Student: How does this minibinder sit on its target, a pentatricopeptide protein from Rosa chinensis?

Target: MLQSCLKDYSNISCTLVANDCGMTVSIVRSIGDSDIVGKAWDLLRLMSASKVPVLLAEMILKGTLQCVFIKTGYDGGLCSKIGIEMRQFYQVLLPRLECILKNAASRAGCKLLFKDETIIVLGKDPAVLNLFEMSARKWLEEHKDDKDDYESRKD

Starting binder: MSRRQKILRENLRVLEELSRRDLSPEGRRIVAIAMAFLKAAIAANPEIRESPDGNSLELTPER

Co-folded model of the target and the binder:
Amino acid sequence: MLQSCLKDYSNISCTLVANDCGMTVSIVRSIGDSDIVGKAWDLLRLMSASKVPVLLAEMILKGTLQCVFIKTGYDGGLCSKIGIEMRQFYQVLLPRLECILKNAASRAGCKLLFKDETIIVLGKDPAVLNLFEMSARKWLEEHKDDKDDYESRKD
Amino acid sequence: MSRRQKILRENLRVLEELSRRDLSPEGRRIVAIAMAFLKAAIAANPEIRESPDGNSLELTPER
Repeated sequence: MLQSCLKDYSNISCTLVANDCGMTVSIVRSIGDSDIVGKAWDLLRLMSASKVPVLLAEMILKGTLQCVFIKTGYDGGLCSKIGIEMRQFYQVLLPRLECILKNAASRAGCKLLFKDETIIVLGKDPAVLNLFEMSARKWLEEHKDDKDDYESRKD
Repeated sequence: MSRRQKILRENLRVLEELSRRDLSPEGRRIVAIAMAFLKAAIAANPEIRESPDGNSLELTPER
């Protein structure tokens, strides 16, 4: 239905397909496509999740601002990948992780956004950004059995 | 209007503004792709999810 607008670009083929479960955009890579596809992908993921000021969108287009998307939840994210019990993850660990990463982002000059069980890290240095996912995974593995504060208090 | 609809419509306005700037041919293509996707998402009012393999964005009905 909405396919014609996306097929105008010779080395990128994107298709919107509506079905009973939703609509799908497929990006087909072609010769010389890596930067355009990646930038379009990051911009779409970000704009689907949060309001994006024009200056920020322009920086992403130019490549002067980079994005890393850290899926945290049970469905395809760190919770299930590490094997953390869902109640423990959502009630105990995730709020603590978000606080820790927010503090780390402030020290590193990065911006964090939280949306739909995804932590989005924005910054200028991709090496710094990639450390956030490694740190999140390591912290979760180290703390997966930590007790809730309320569980440690009985009265 | 839902919070998702408000976000998508505002971001479409941002892309329209960006399209009027002096962009490279590459930048114009990126903006065109993003505008087409947001227009489709606004029309369908779906939930947007990334496929597990990272090769597609899915517009699914909210459940």

Tutor: Its first helix follows target Met47 through Leu61, with binder Asn11 hydrogen-bonding to the backbone of target Met47, Ser50 and Val52. Its second helix covers target Ile36, Ala40 and Leu44, and its strands reach target Trp41. These structures and all binding effects, however plausible, are computed rather than measured.

Student: Taking that design as the reference, describe the predicted effect of P46N.

Tutor: Improvement, making this the new reference. Neither residue holds a target contact, so the benefit may be indirect: binder Leu57 gains a backbone hydrogen bond with target Ile27.

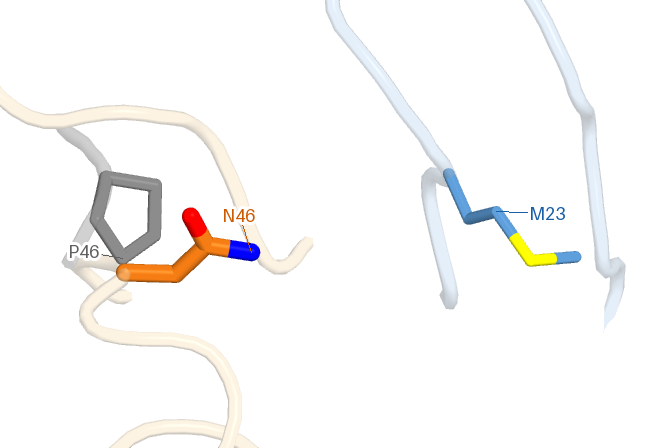
P46N with target Met23; the old side chain is gray, the new orange and target residues blue. The close-ups each come from a single predicted structure, whose polar contacts are dashed; some don't hold up in repeat predictions, and the text doesn't count them.

Student: Does A32N weaken or strengthen the modelled association?

Tutor: Neither, so the reference stays. Binder Ala32, on the second helix, only grazes target Tyr9, and asparagine finds no lasting partner.

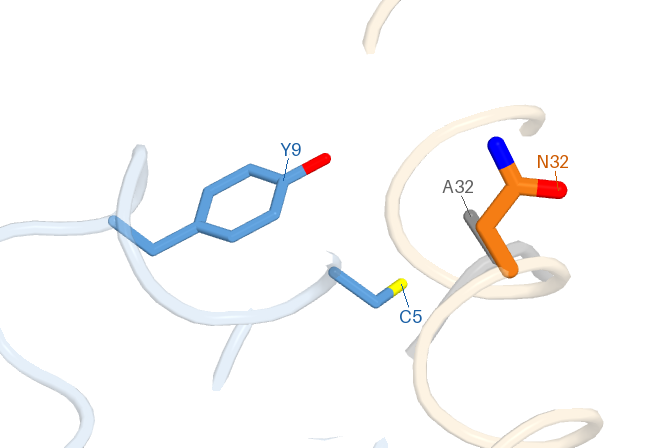
A32N with target Cys5 and Tyr9.

Student: What is the expected outcome of I7V/L18R?

Tutor: Probably unchanged binding. Binder Val7 still meets target Ser50. Binder Arg18 forms a salt bridge with target Glu58 while binder Arg21 loses its own, suggesting an even trade.

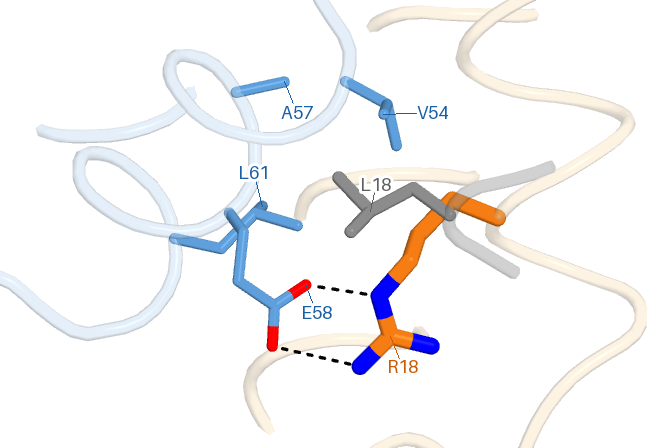
L18R with target Val54, Ala57, Glu58 and Leu61.

Student: What is predicted for A34H/N55Y?

Tutor: Decline. Binder His34 hydrogen-bonds to target Ala40, but its bulk may unsettle neighbours, which lose packing on target Leu61. Binder loop position 55 also loses its backbone hydrogen bond with target Arg29, so either swap could be responsible.

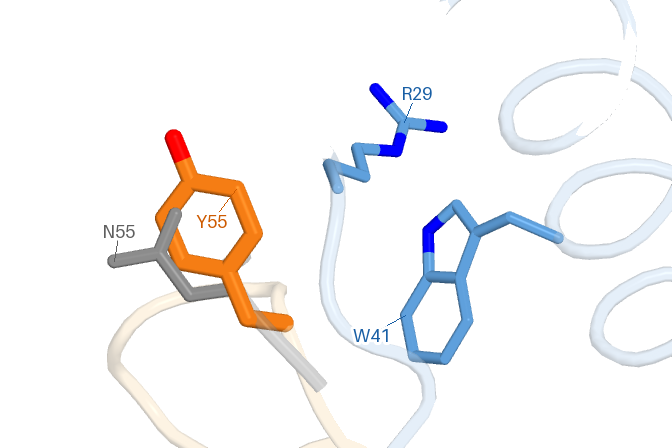
N55Y with target Arg29 and Trp41.

Student: Does V31I loosen or tighten predicted binding?

Tutor: Neither. Both side chains rest against target Leu61, and the extra carbon brings no new partner.

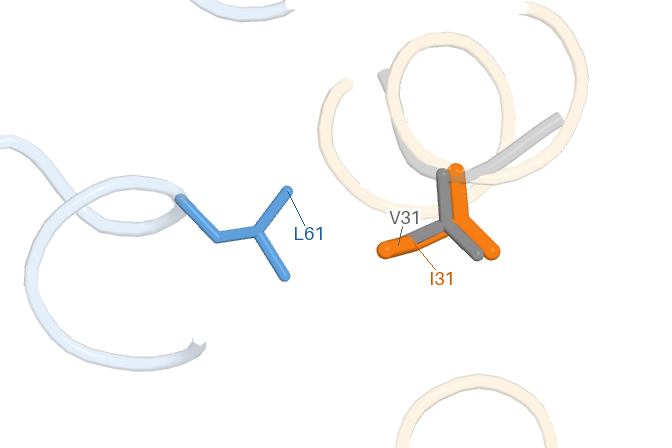
V31I with target Leu61.

Student: What should we expect from E10D/R29G/V31I?

Tutor: Probably similar binding. Binder Asp10 still meets target Lys51, and binder Ile31 meets target Leu61. Glycine gives up most of the arginine's packing on target Tyr9 and Ile36, apparently at little cost.

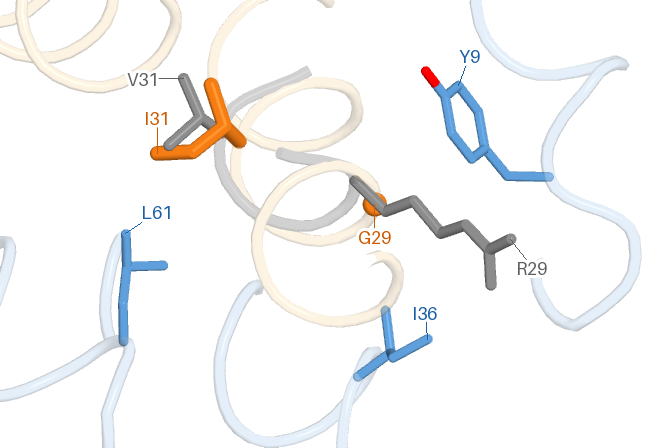
R29G/V31I with target Tyr9, Ile36 and Leu61.

Student: Give me a one-word forecast for N11Q/P52E/S56Y.

Tutor: Decline. Binder Gln11 loses asparagine's hydrogen bonds to the target backbone, and the binder shifts; the longer side chain may misplace the amide. In the binder's loop, position 52 stays free and position 56 loses target Val28.

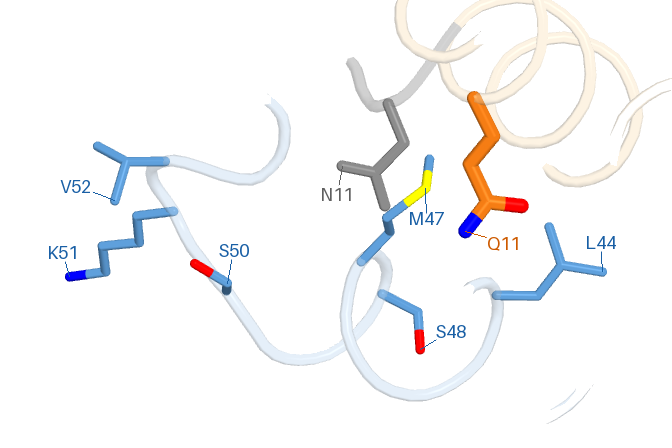
N11Q with target Met47, Ser50 and Val52.

Student: Does S56Y alone weaken or strengthen the computed association?

Tutor: Neither. Tyrosine leaves target Val28 and merely brushes Trp41. That points to the previous round's other swaps, most plausibly N11Q.

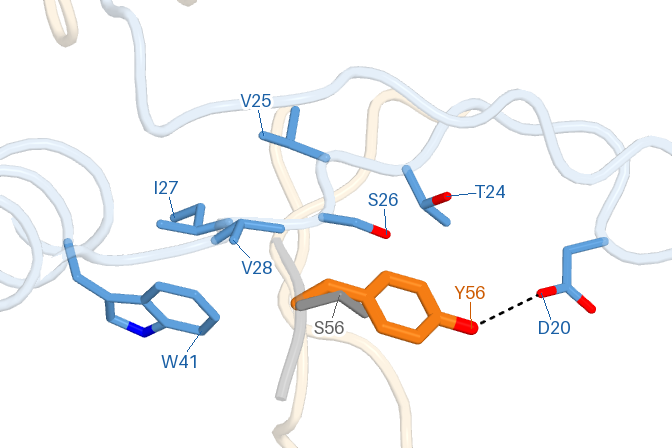
S56Y with target Val28 and Trp41.

Student: What is expected of R4K/I30V/N55R?

Tutor: Probably improved binding, and all three join the reference. Binder Lys4 sits near target Asp116, whereas arginine was near target Lys115, so repulsion may ease. Binder Val30 keeps isoleucine's partners, and binder Arg55 loses a backbone hydrogen bond. No swap can be credited alone.

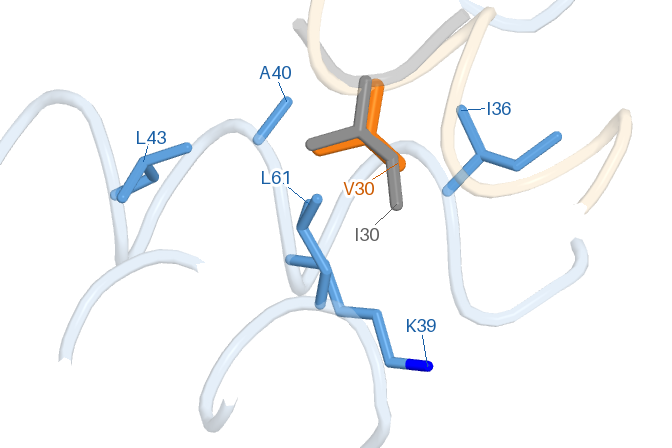
I30V with target Ile36, Lys39, Ala40 and Leu61.

Student: Briefly, what is predicted for N11I/L38F?

Tutor: A steep decline. Binder Ile11 touches target Met47, but its hydrocarbon side chain cannot hydrogen-bond to the backbone there. Binder Phe38 meets target Leu44 as leucine did, making the lost asparagine the likelier cause.

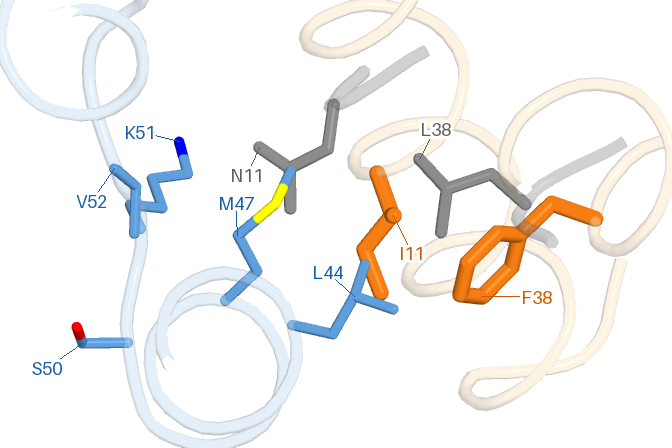
N11I/L38F with target Leu44, Met47, Ser50 and Val52.

Student: Does A34L/F37Q weaken or strengthen predicted binding?

Tutor: Strengthens it, and both enter the reference. Binder Leu34 reaches target Leu43 as well as Leu44, plausibly filling hydrophobic space that alanine left open. Binder Gln37 lies against target Val25 and Leu44, giving up phenylalanine's wider reach. Their separate contributions are unknown.

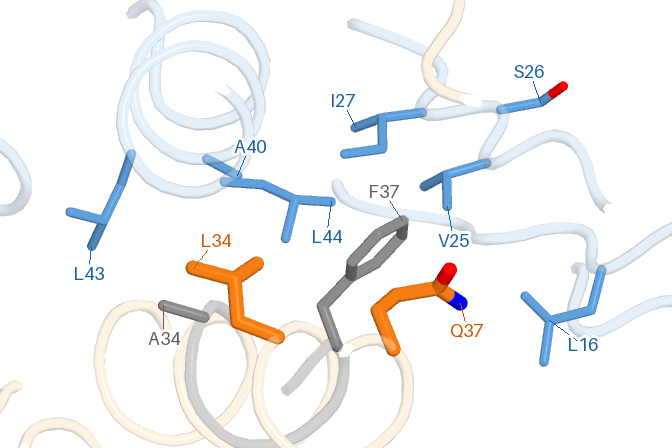
A34L/F37Q with target Val25, Leu43 and Leu44.

Student: What is the expected result of R3F/V14L/L59V?

Tutor: Probably diminished binding. Binder Phe3 removes a positive charge near target Lys115, but binder Leu14 loses target Met47 and Val52, and binder Val59 loses target Met23. The lost packing may outweigh any electrostatic relief.

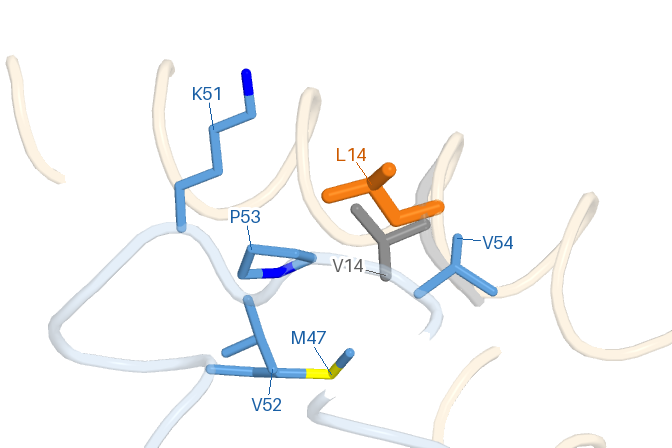
V14L with target Met47, Lys51, Val52 and Val54.

Student: A verdict on the computed effect of V14M?

Tutor: None. Flexible methionine keeps target Met47, Val52 and Val54 against the binder's first helix, exchanging target Lys51 for Ala57.

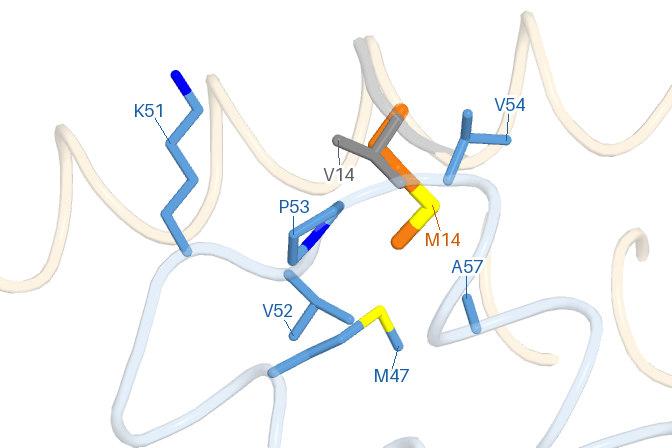
V14M with target Met47, Val52, Val54 and Ala57.

Student: Is S56I predicted to weaken or strengthen binding?

Tutor: Neither. Like serine, isoleucine only skims the target around Trp41, so its hydrophobic surface probably goes largely unused.

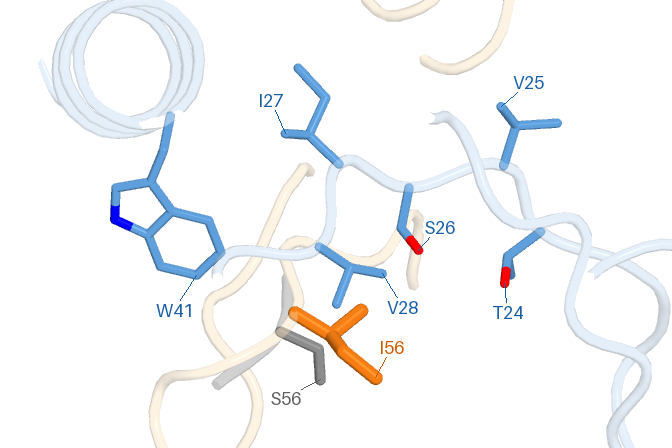
S56I with target Ser26, Ile27, Val28 and Trp41.

Student: What is the forecast for L34A/Q37A/L59I?

Tutor: Probably diminished binding. Binder Ala34 loses target Leu43, and binder Ala37 loses target Val25. Binder Ile59 gains a backbone hydrogen bond with that valine, apparently too little to offset trimming the second helix.

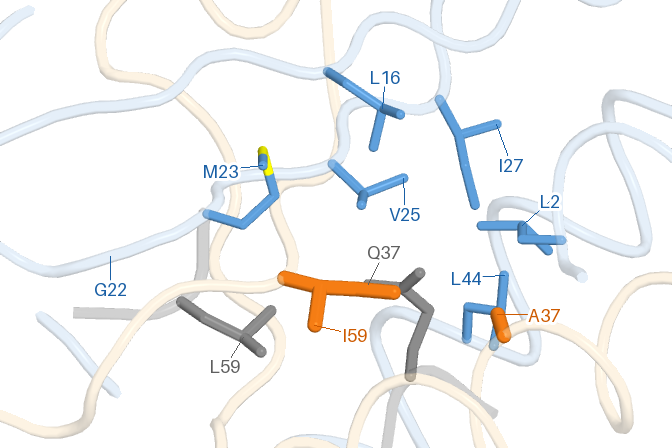
L59I/Q37A with target Met23, Val25 and Leu44.

Student: What is the predicted effect of L38I/E58V?

Tutor: None. Binder Ile38 settles against target Leu44 and Met47, and binder Val58 against target Val25, while binder Gln37 trades that valine for a hydrogen bond with target Ser26. The contacts don't explain why the added packing brings no gain.

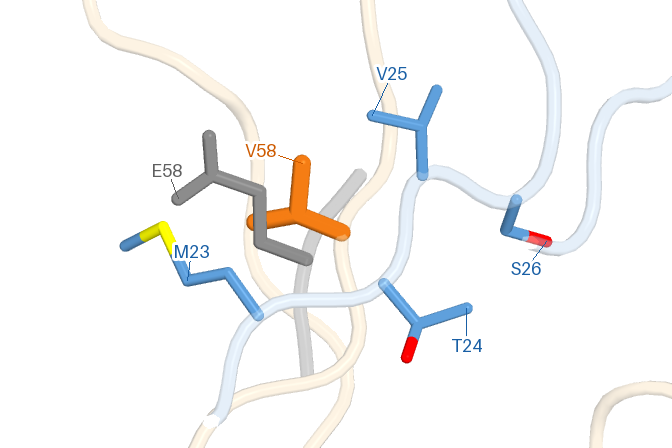
E58V with target Thr24, Val25 and Ser26.

Student: Is E17D expected to weaken or strengthen binding?

Tutor: Neither. The shorter aspartate nearly lets go of target Val54, suggesting that this first-helix contact matters little.

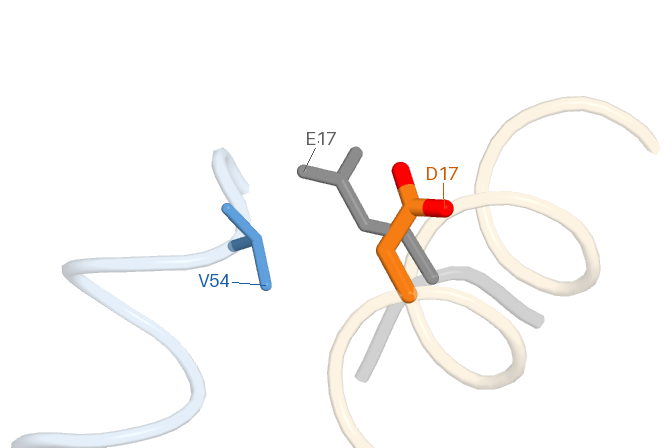
E17D with target Val54.

Student: What is the expected outcome of E17L/L34V/Q37P?

Tutor: Probably unchanged binding. Binder Leu17 leaves the target, while binder Val34 keeps target Leu43 and Leu44, and binder Pro37 keeps target Val25 and Leu44. Proline often strains helices, but the retained packing may explain the tolerance.

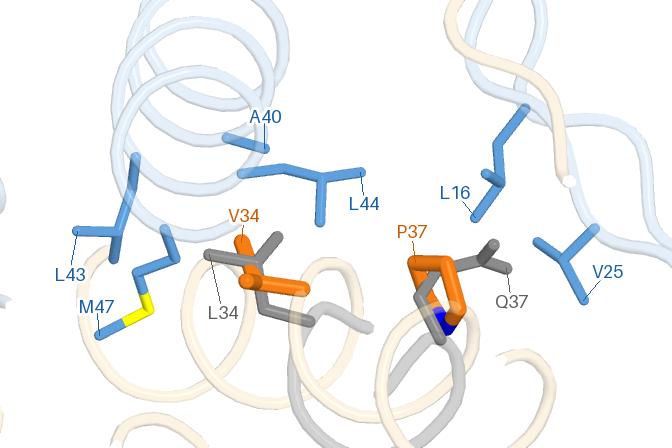
L34V/Q37P with target Val25, Ala40, Leu43 and Leu44.

Student: Sum up the modelled effect of E10Q/L23I/L34R.

Tutor: A steep decline. No reliable arrangement of the complex emerges, so the new contacts are unknown. In the reference, binder Glu10 meets target Lys51 and binder Leu23 meets target Leu61. Forcing charged arginine against target Leu43 and Leu44 is a plausible cause, though not an isolated one.

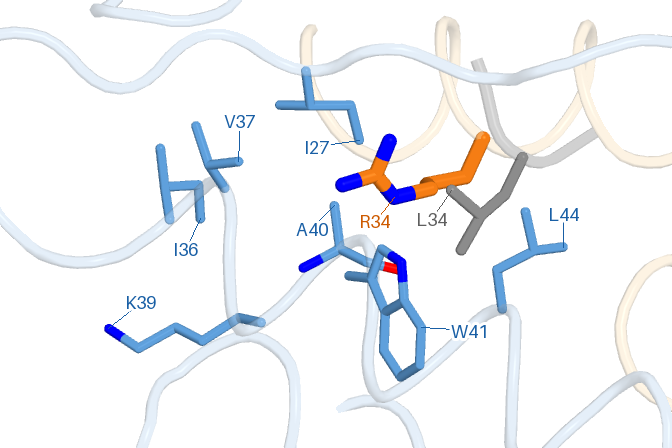
L34R laid onto the reference's pose, with target Ala40, Trp41 and Leu44.

Student: Which design comes out best?

Tutor: The one carrying R4K/I30V/A34L/F37Q/P46N/N55R. It is predicted to bind far better than the start, with a confidently modelled interface.

Final binder: MSRKQKILRENLRVLEELSRRDLSPEGRRVVAILMAQLKAAIAANNEIRESPDGRSLELTPER

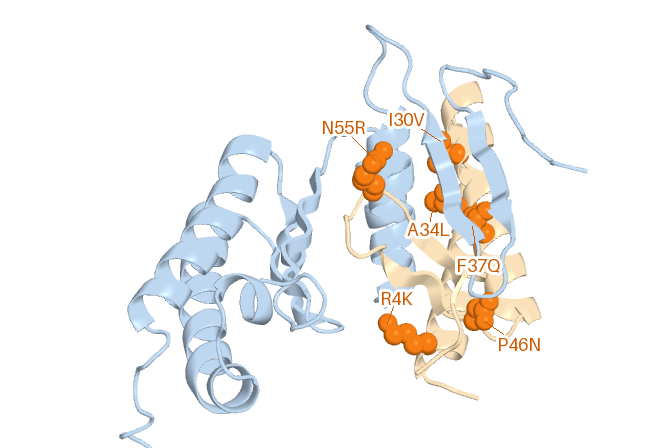
The final complex, with the target pale blue, the binder pale orange and changed side chains as orange spheres.

Student: So what does this target want from a binder?

Tutor: On the binder's first helix, the predictions favor Asn11, whose short amide reaches the target backbone at Met47, Ser50 and Val52, and valine or methionine at 14. On the second, they favor aliphatic side chains: Val30 against target Ile36, Ala40 and Leu61, and leucine or valine at 34 against target Leu43 and Leu44. Binder Leu57 and Leu59 cover target Trp41 and Met23, while binder Lys4, Arg21 and Glu50 pair with target Asp116, Glu58 and Arg45.

They disfavor designs that replace Asn11 or put histidine or arginine at 34, although those swaps always come with others. Extra hydrophobic bulk at binder positions 31 and 56 brings no predicted gain.